# A nanobody interface with a Saprospirales CRISPR-associated protein

The target is a CRISPR-associated protein from Saprospirales.

Target sequence: MLLNLTNHPSPRWSDKQLAAANDQFGGVQDLPFPNIPSGATTEEVDALAEEYLQKVTEAAPAAVLLQGEFTFVYALTARLQAQGVAVVVGTSERNVEERDGKKIVQFDFVQFRAYPSTSKQKAST

Starting nanobody, numbered sequentially rather than by an antibody scheme: QLQLVESGGGLVQAGGSMRLSCAASRNSDVYLMGWHRQAPGKQRELVAKILRDGIFYADSVKGRFTISRDNTKNTVYLQMNSLKVEDTAVYYCAAFLPLSIQAYWGQGTQVTVSS

A model of the two together, with the target as the first chain:
Amino acid sequence: MLLNLTNHPSPRWSDKQLAAANDQFGGVQDLPFPNIPSGATTEEVDALAEEYLQKVTEAAPAAVLLQGEFTFVYALTARLQAQGVAVVVGTSERNVEERDGKKIVQFDFVQFRAYPSTSKQKAST
Amino acid sequence: QLQLVESGGGLVQAGGSMRLSCAASRNSDVYLMGWHRQAPGKQRELVAKILRDGIFYADSVKGRFTISRDNTKNTVYLQMNSLKVEDTAVYYCAAFLPLSIQAYWGQGTQVTVSS
């Protein structure tokens, strides 16, 4: 399953995004994104990333969808990739439509894209 | 690439046992292997998964099914005991390589549980 570690819970996803998660990862499970206080130090963010590494490990996901506060996302992604866990974002296309003279902006899911790895280890071929 | 071949499916009476096998085509470092199943008209669901550091089961099969791995044969097994009619499905093996979003799926094996 895909572990959804974002502020966008899976019951609110489009049918397209749910289908993609089911087809690629065999399902989805939510883990709410933590609140990152604006006053938190680098060390506090790093400690929270360690805590969430344990939560992710307990869920044993095929991949983690991780979007939110940049410093936490960076710290947790580094830890997950070091353990061989793929980390992804949901990509979206911004579509603008006019209805009755108003500008309607919609974001349509496109794909799950992996964070690039900085590790020297290669995926098996 | 990585190929997965399931075997061991077939027809069995309720209360019976069956063992599924999933052989990987090469001896590679796999992050996660698992079994999923799909009954007619239903969504594909997780049955069991195995990682280096853990084994996980769906609640519907806990205590009845056992997943195991033989690293010398690059093979994962699903031992299914106390089978129920509701276990009737096509069973798929799945594998994920480290850092990869590419899932590898077997072709599936039919399991039919008769009353």

Every structure here is a prediction, and every outcome is computed from the modelled interface rather than measured.

## The CDR3 loop

Trial 1 makes the change S100→A in the binder's CDR3, and it scores above the starting design. The serine only grazes target A86, while the alanine sits lightly against target F25, A62 and A86. Its neighbours gain more: binder I101 now rests on target V88, and binder Q102 lies against target Q24 and hydrogen-bonds to the backbone of D23. Removing a hydroxyl from these nonpolar surroundings probably lets the loop settle. This variant becomes the reference, the design on which changes are made and judged until another outscores it.

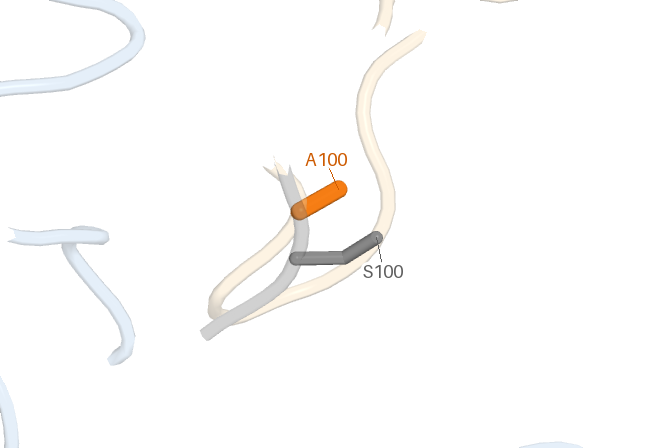
The S100→A site, with the old side chain gray and the new one orange; target residues, blue in close-ups, are too distant to be drawn here. Only one of the repeated predictions is pictured each time, with dashes for its possible hydrogen bonds; only those that persist from model to model count as bonds in the text.

In trial 2, Q102→L in the same loop scores far below the reference. The variant cannot be placed reliably on the target, so we can only reason from the glutamine. Its amide bonds to the backbone of target D23, and leucine, though similar in size, has no polar group to do that job. Losing this bond is the likely cost.

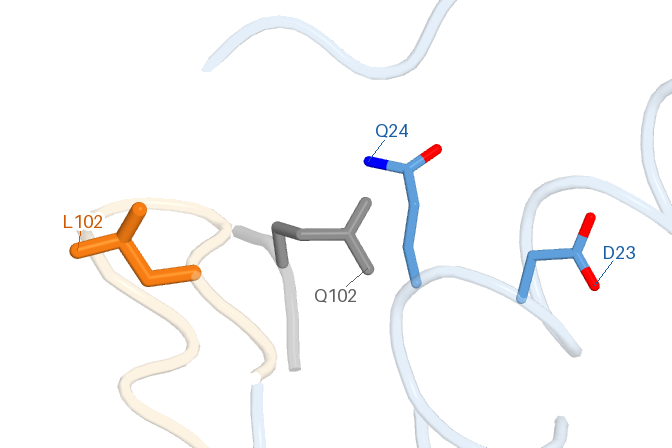
Q102→L laid onto the reference pose, with target D23 and Q24.

## The loops facing target A60, A62 and F25

Trial 3 shortens a CDR2 side chain with L51→V and scores below the reference. Both residues lie against target A60, and binder R52 even gains contact with target Q83, including a hydrogen bond to its backbone. The contacts therefore do not explain the drop, although the shorter, β-branched valine may cover the alanine less well.

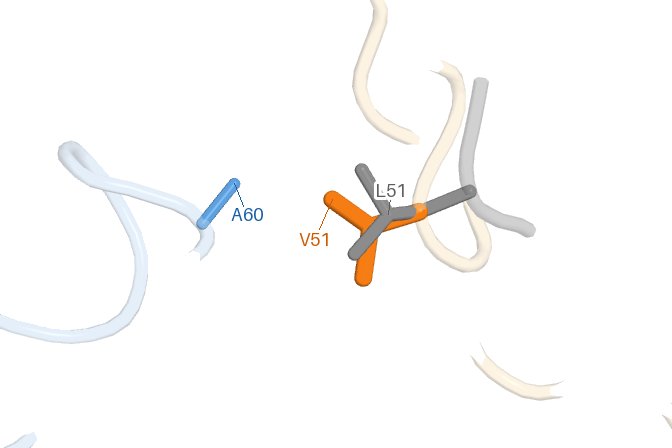
L51→V beside target A60.

Trial 4 combines Y31→K/L51→E, in CDR1 and CDR2, and the pair falls far below the reference. No dependable complex emerges. In the reference, binder Y31 lays its ring against target A62 and V85 and hydrogen-bonds to the backbone of P61, while binder L51 covers target A60. Charged groups are costly to strip of water and seem poorly suited to this nonpolar patch, but the two effects cannot be separated.

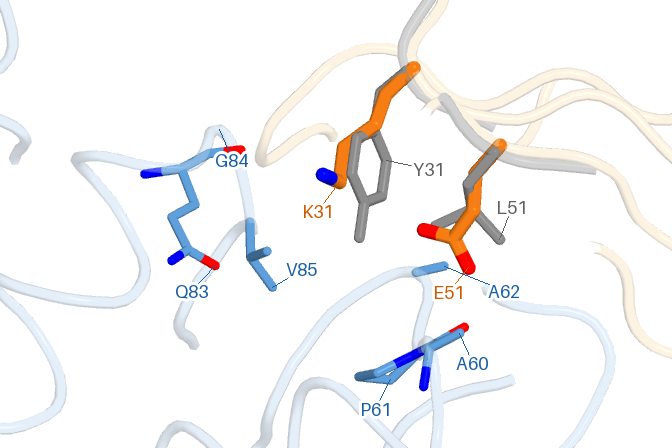
Y31→K/L51→E superposed on the reference pose, with target A60 to A62 and Q83 to V85.

With Y31→F/I101→K, in CDR1 and CDR3, trial 5 also scores far below the reference. The binder's placement is again uncertain. Phenylalanine keeps the ring at position 31 but lacks the hydroxyl that reaches target P61, and lysine brings a charge where isoleucine meets target F25 and V88. Either could be responsible, so this trial does not tell us what the hydroxyl alone is worth.

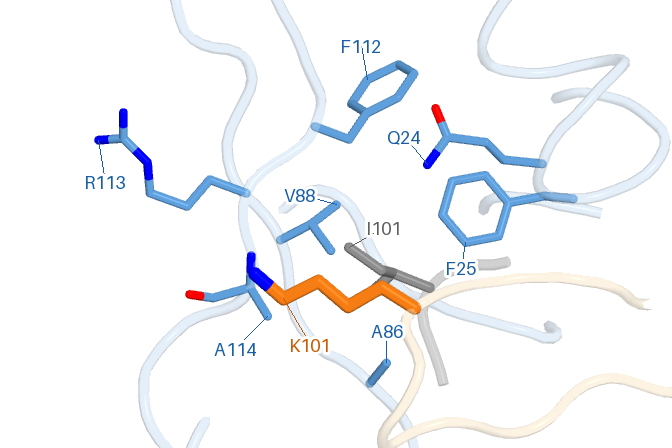
I101→K on the reference pose, among target residues including F25, V88 and F112.

Trial 6 tries Y31→L alone, and the score is far below the reference. The prediction no longer settles on a trustworthy arrangement. Leucine is hydrophobic, but it offers neither a flat face for target A62 and V85 nor a donor for the P61 backbone. Nonpolar character alone is apparently not enough at this CDR1 position.

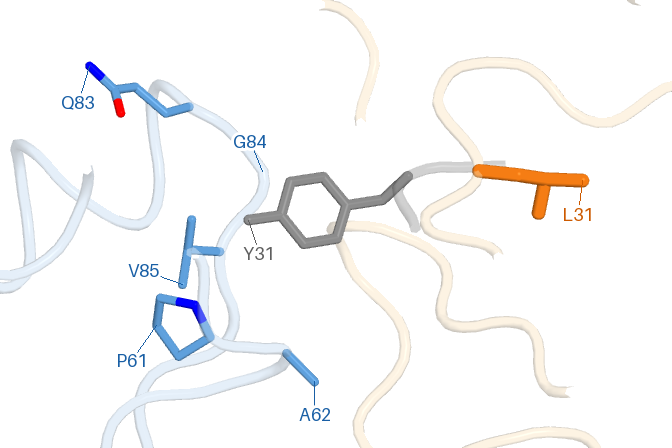
Y31→L overlaid on the reference pose, near target P61, A62 and V85.

## Binder positions 98 and 26

P98→F, the CDR3 change in trial 7, lands far below the reference. Proline only brushes target G84, whereas phenylalanine presses against both Q83 and G84, so the added contact does not account for the result. Proline restricts the backbone, and it may hold CDR3 in a useful shape. There may also be too little room for a large ring.

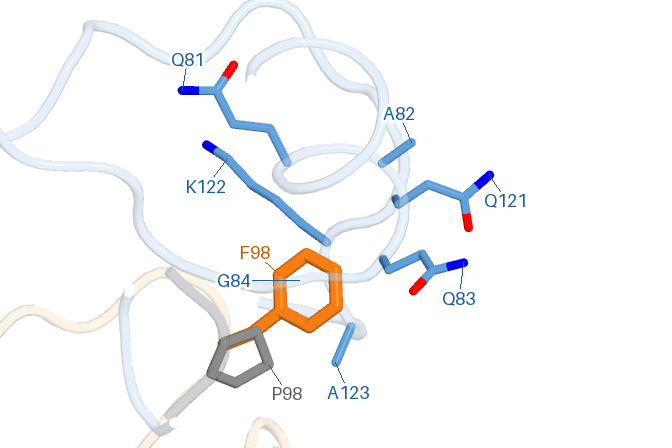
P98→F with target Q81 to G84 and Q121 to A123.

Trial 8 puts R26→L into CDR1 and scores about level with the reference. The arginine has only a glancing contact with T125, the last residue of the target chain, and the leucine has no consistent partner. Elsewhere, binder H36 comes against target G26 without evident benefit. Position 26 looks peripheral, and the change is not kept.

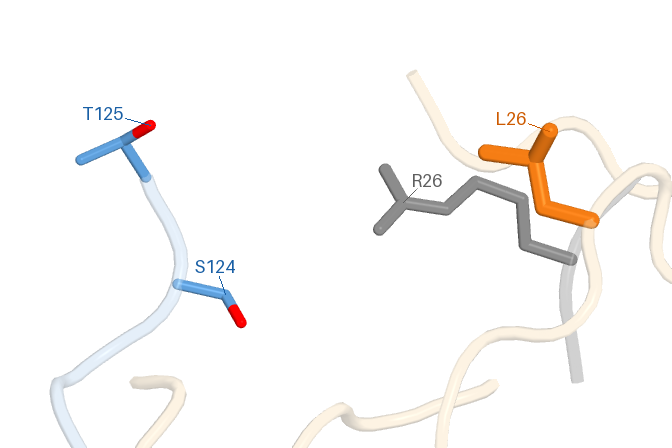
R26→L near target S124 and T125.

## Around target F25 and A62

In trial 9, F96→W enlarges an aromatic residue early in CDR3 and scores above the reference. Tryptophan preserves the phenylalanine's contacts with target F25 and A62 and adds a hydrogen bond to the backbone of Q24. The indole plausibly suits this spot because it combines a broad nonpolar face with an NH donor. Binder H36 also meets target G26, though that contact brought no gain in trial 8. The reference now carries W96 and A100.

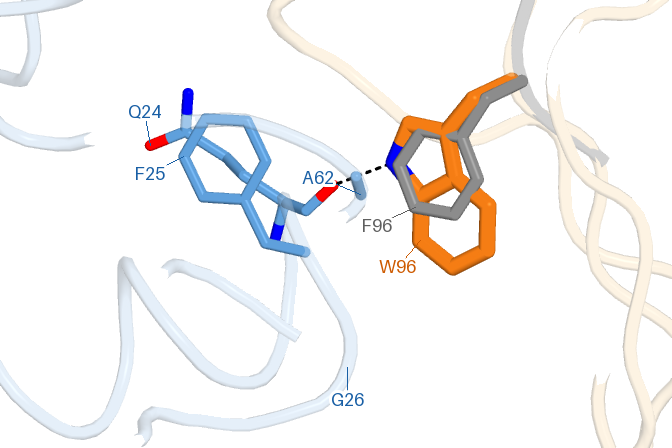
F96→W with target Q24, F25, G26 and A62.

Trial 10 pairs Y31→M/A100→L, in CDR1 and CDR3, and comes out far below the new reference. There is no reliable model of this complex. Methionine gives up the tyrosine's ring and its bond to target P61, while leucine adds bulk where alanine just reaches target F25, A62 and A86. Both are plausible liabilities, and the pairing does not divide the blame.

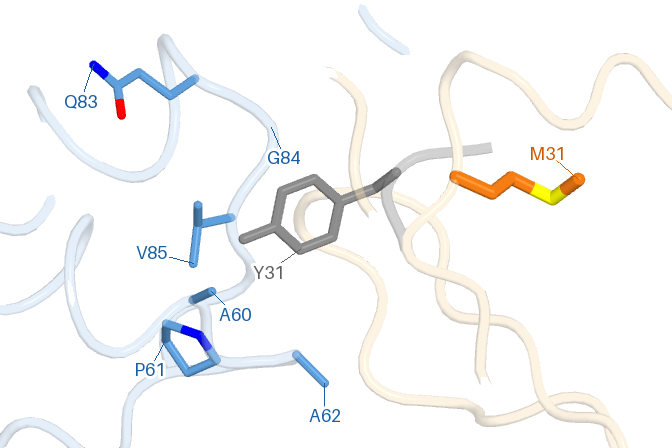
Y31→M placed on the reference pose, with target A60 to A62 and Q83 to V85.

## Binder positions 56 and 104

Trial 11 introduces F56→Y/Y104→R, in CDR2 and CDR3, and together they score above the reference. Tyrosine 56 rests on target A60 as phenylalanine does, and neither residue at 104 keeps a steady hold on the target. The contact between binder H36 and target G26 disappears. Nothing here clearly explains the gain, and neither change can take the credit alone. Both pass into the reference, alongside W96 and A100.

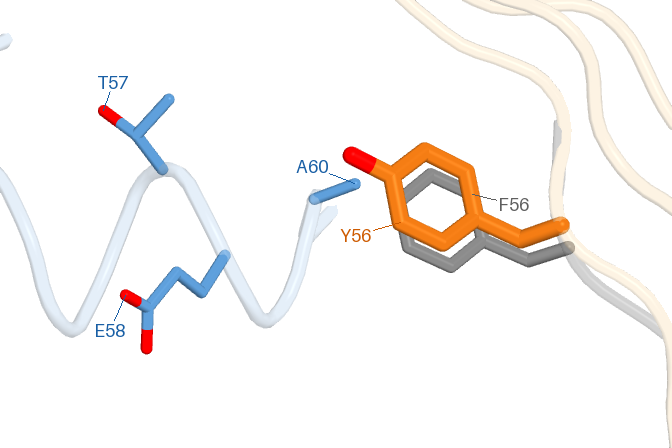
F56→Y beside target T57, E58 and A60.

Y56→H follows in trial 12, with a score roughly equal to the reference. Histidine also leans on target A60, and binder H36 regains its contact with target G26. All three rings tried at position 56 reach the same alanine, which suggests some freedom in the choice of ring. The reference keeps Y56.

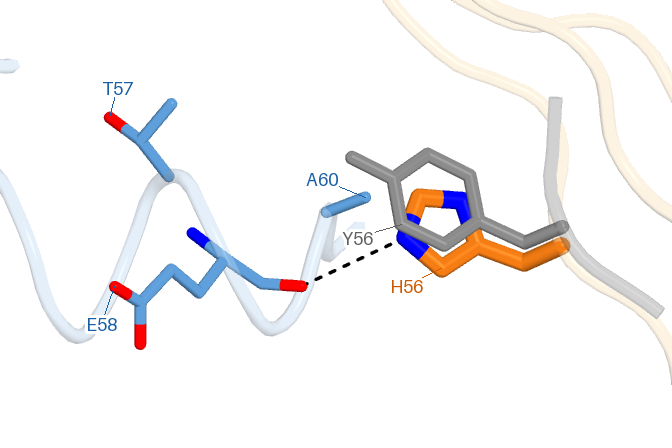
Y56→H with target T57, E58 and A60.

## The middle of CDR3

Trial 13, L99→V/I101→S, scores far below the reference. The variant has no convincing placement. In the reference, binder L99 lies against target Q81 and G84 and makes a main-chain hydrogen bond with G84, while binder I101 covers target F25 and V88. Both changes remove nonpolar surface, which probably undermines the loop's seating, although their individual costs are unknown.

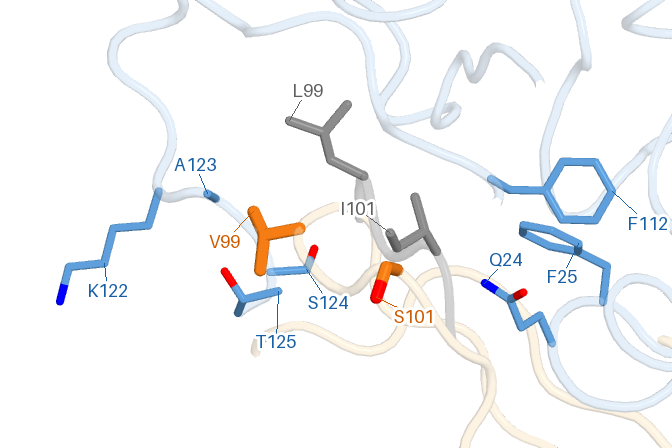
L99→V/I101→S laid onto the reference pose, with target Q24, F25, F112 and K122 to T125.

Trial 14 takes A100→L on its own and drops far below the reference. The alanine lightly touches target F25, A62, A86 and S124, but the larger leucine retains only a faint contact with A86. The backbone of binder I101 loses its hydrogen bond to target Q24, and binder Q102 loses its contacts with target D23 and Q24. The extra bulk seems to lever this stretch of CDR3 away from the target.

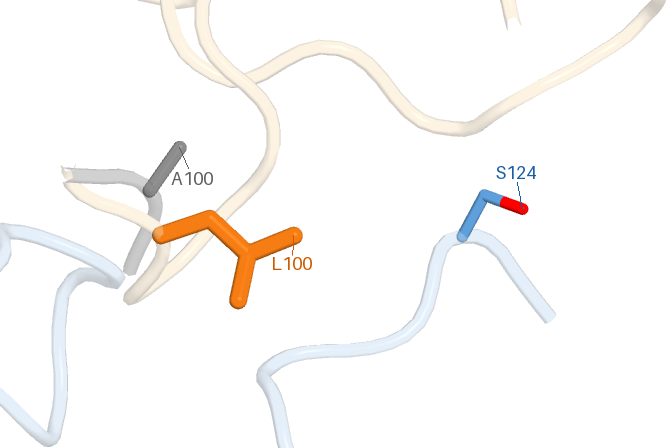
A100→L near target S124.

For P98→L/A100→W in trial 15, the score is again far below the reference. The prediction leaves the binding mode unresolved. Both original residues are compact and only skim the target, with the proline near target G84 and S124. Crowding or an altered loop shape would agree with trials 7 and 14, though neither change is isolated here.

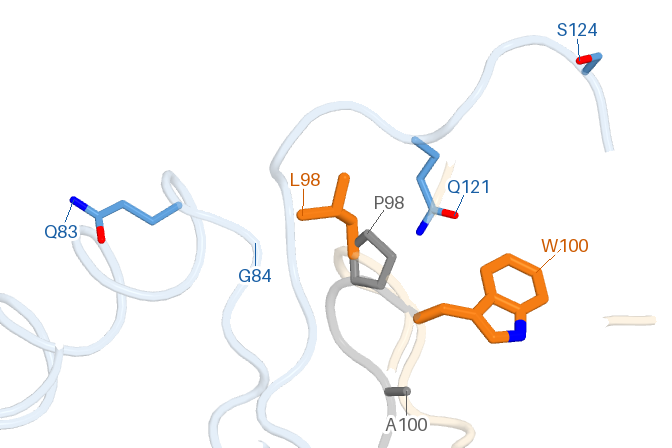
P98→L/A100→W with target Q83, G84, Q121 and S124.

Trial 16 makes I101→Y and scores far below the reference. No credible docked arrangement is predicted. Isoleucine fits against target F25 and V88 while its backbone bonds to Q24, and a longer ring with a polar tip may be unable to preserve both interactions. The lysine and serine variants also fit a preference for a compact aliphatic residue, although each comes with a second change.

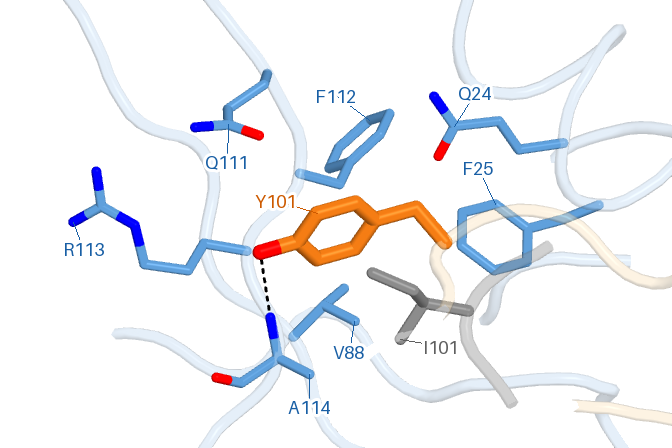
I101→Y superposed on the reference pose, among target residues including Q24, F25, V88 and F112.

## The interface as a whole

The best design is the one from trial 11, carrying F56→Y/F96→W/S100→A/Y104→R. It scores far above the starting design, and its interface is predicted with confidence.

Final sequence: QLQLVESGGGLVQAGGSMRLSCAASRNSDVYLMGWHRQAPGKQRELVAKILRDGIYYADSVKGRFTISRDNTKNTVYLQMNSLKVEDTAVYYCAAWLPLAIQARWGQGTQVTVSS

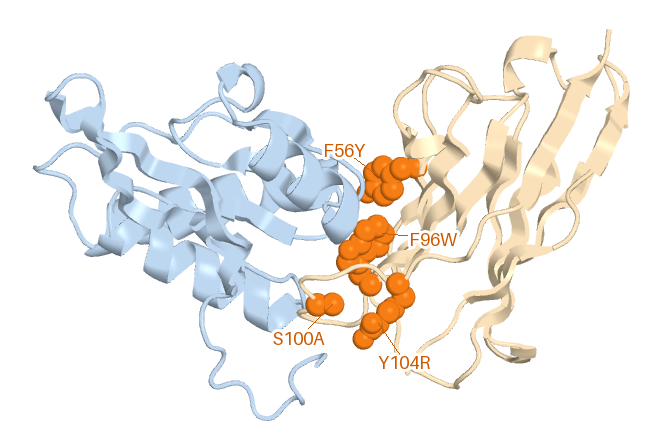
The final complex, with the target pale blue, the binder pale orange and the side chains that differ from the start shown as orange spheres.

The predictions favor a binder that covers the target's nonpolar patches and hydrogen-bonds to the exposed backbone beside them. CDR3 does much of this. Binder W96 and I101 cover target F25, A62 and V88, and binder L99 lies along target Q81 and G84. Binder W96, I101 and A103 bond to target Q24, while binder Q102 and framework W105 bond to the backbone of target D23. From the other loops, binder Y31 engages target P61, A62 and V85, and binder K49, L51 and Y56 gather around target A60, with the lysine bonding to the backbone of A59 and A60.

On the binder, the favored side chains are tyrosine at 31, tryptophan at 96 and glutamine at 102, each able to donate a hydrogen bond, with leucine at 51, isoleucine at 101 and, less certainly, leucine at 99. Proline at 98 and a small alanine at 100 appear to keep the loop seated. Position 56 accepts tyrosine or histidine, and position 26 tolerates leucine. The predictions argue against bulk at 98 or 100, a large ring at 101, and leucine in place of the donors at 31 or 102. On the evidence of paired changes only, they also disfavor charges at 31, 51 and 101, where the binder meets nonpolar target surface.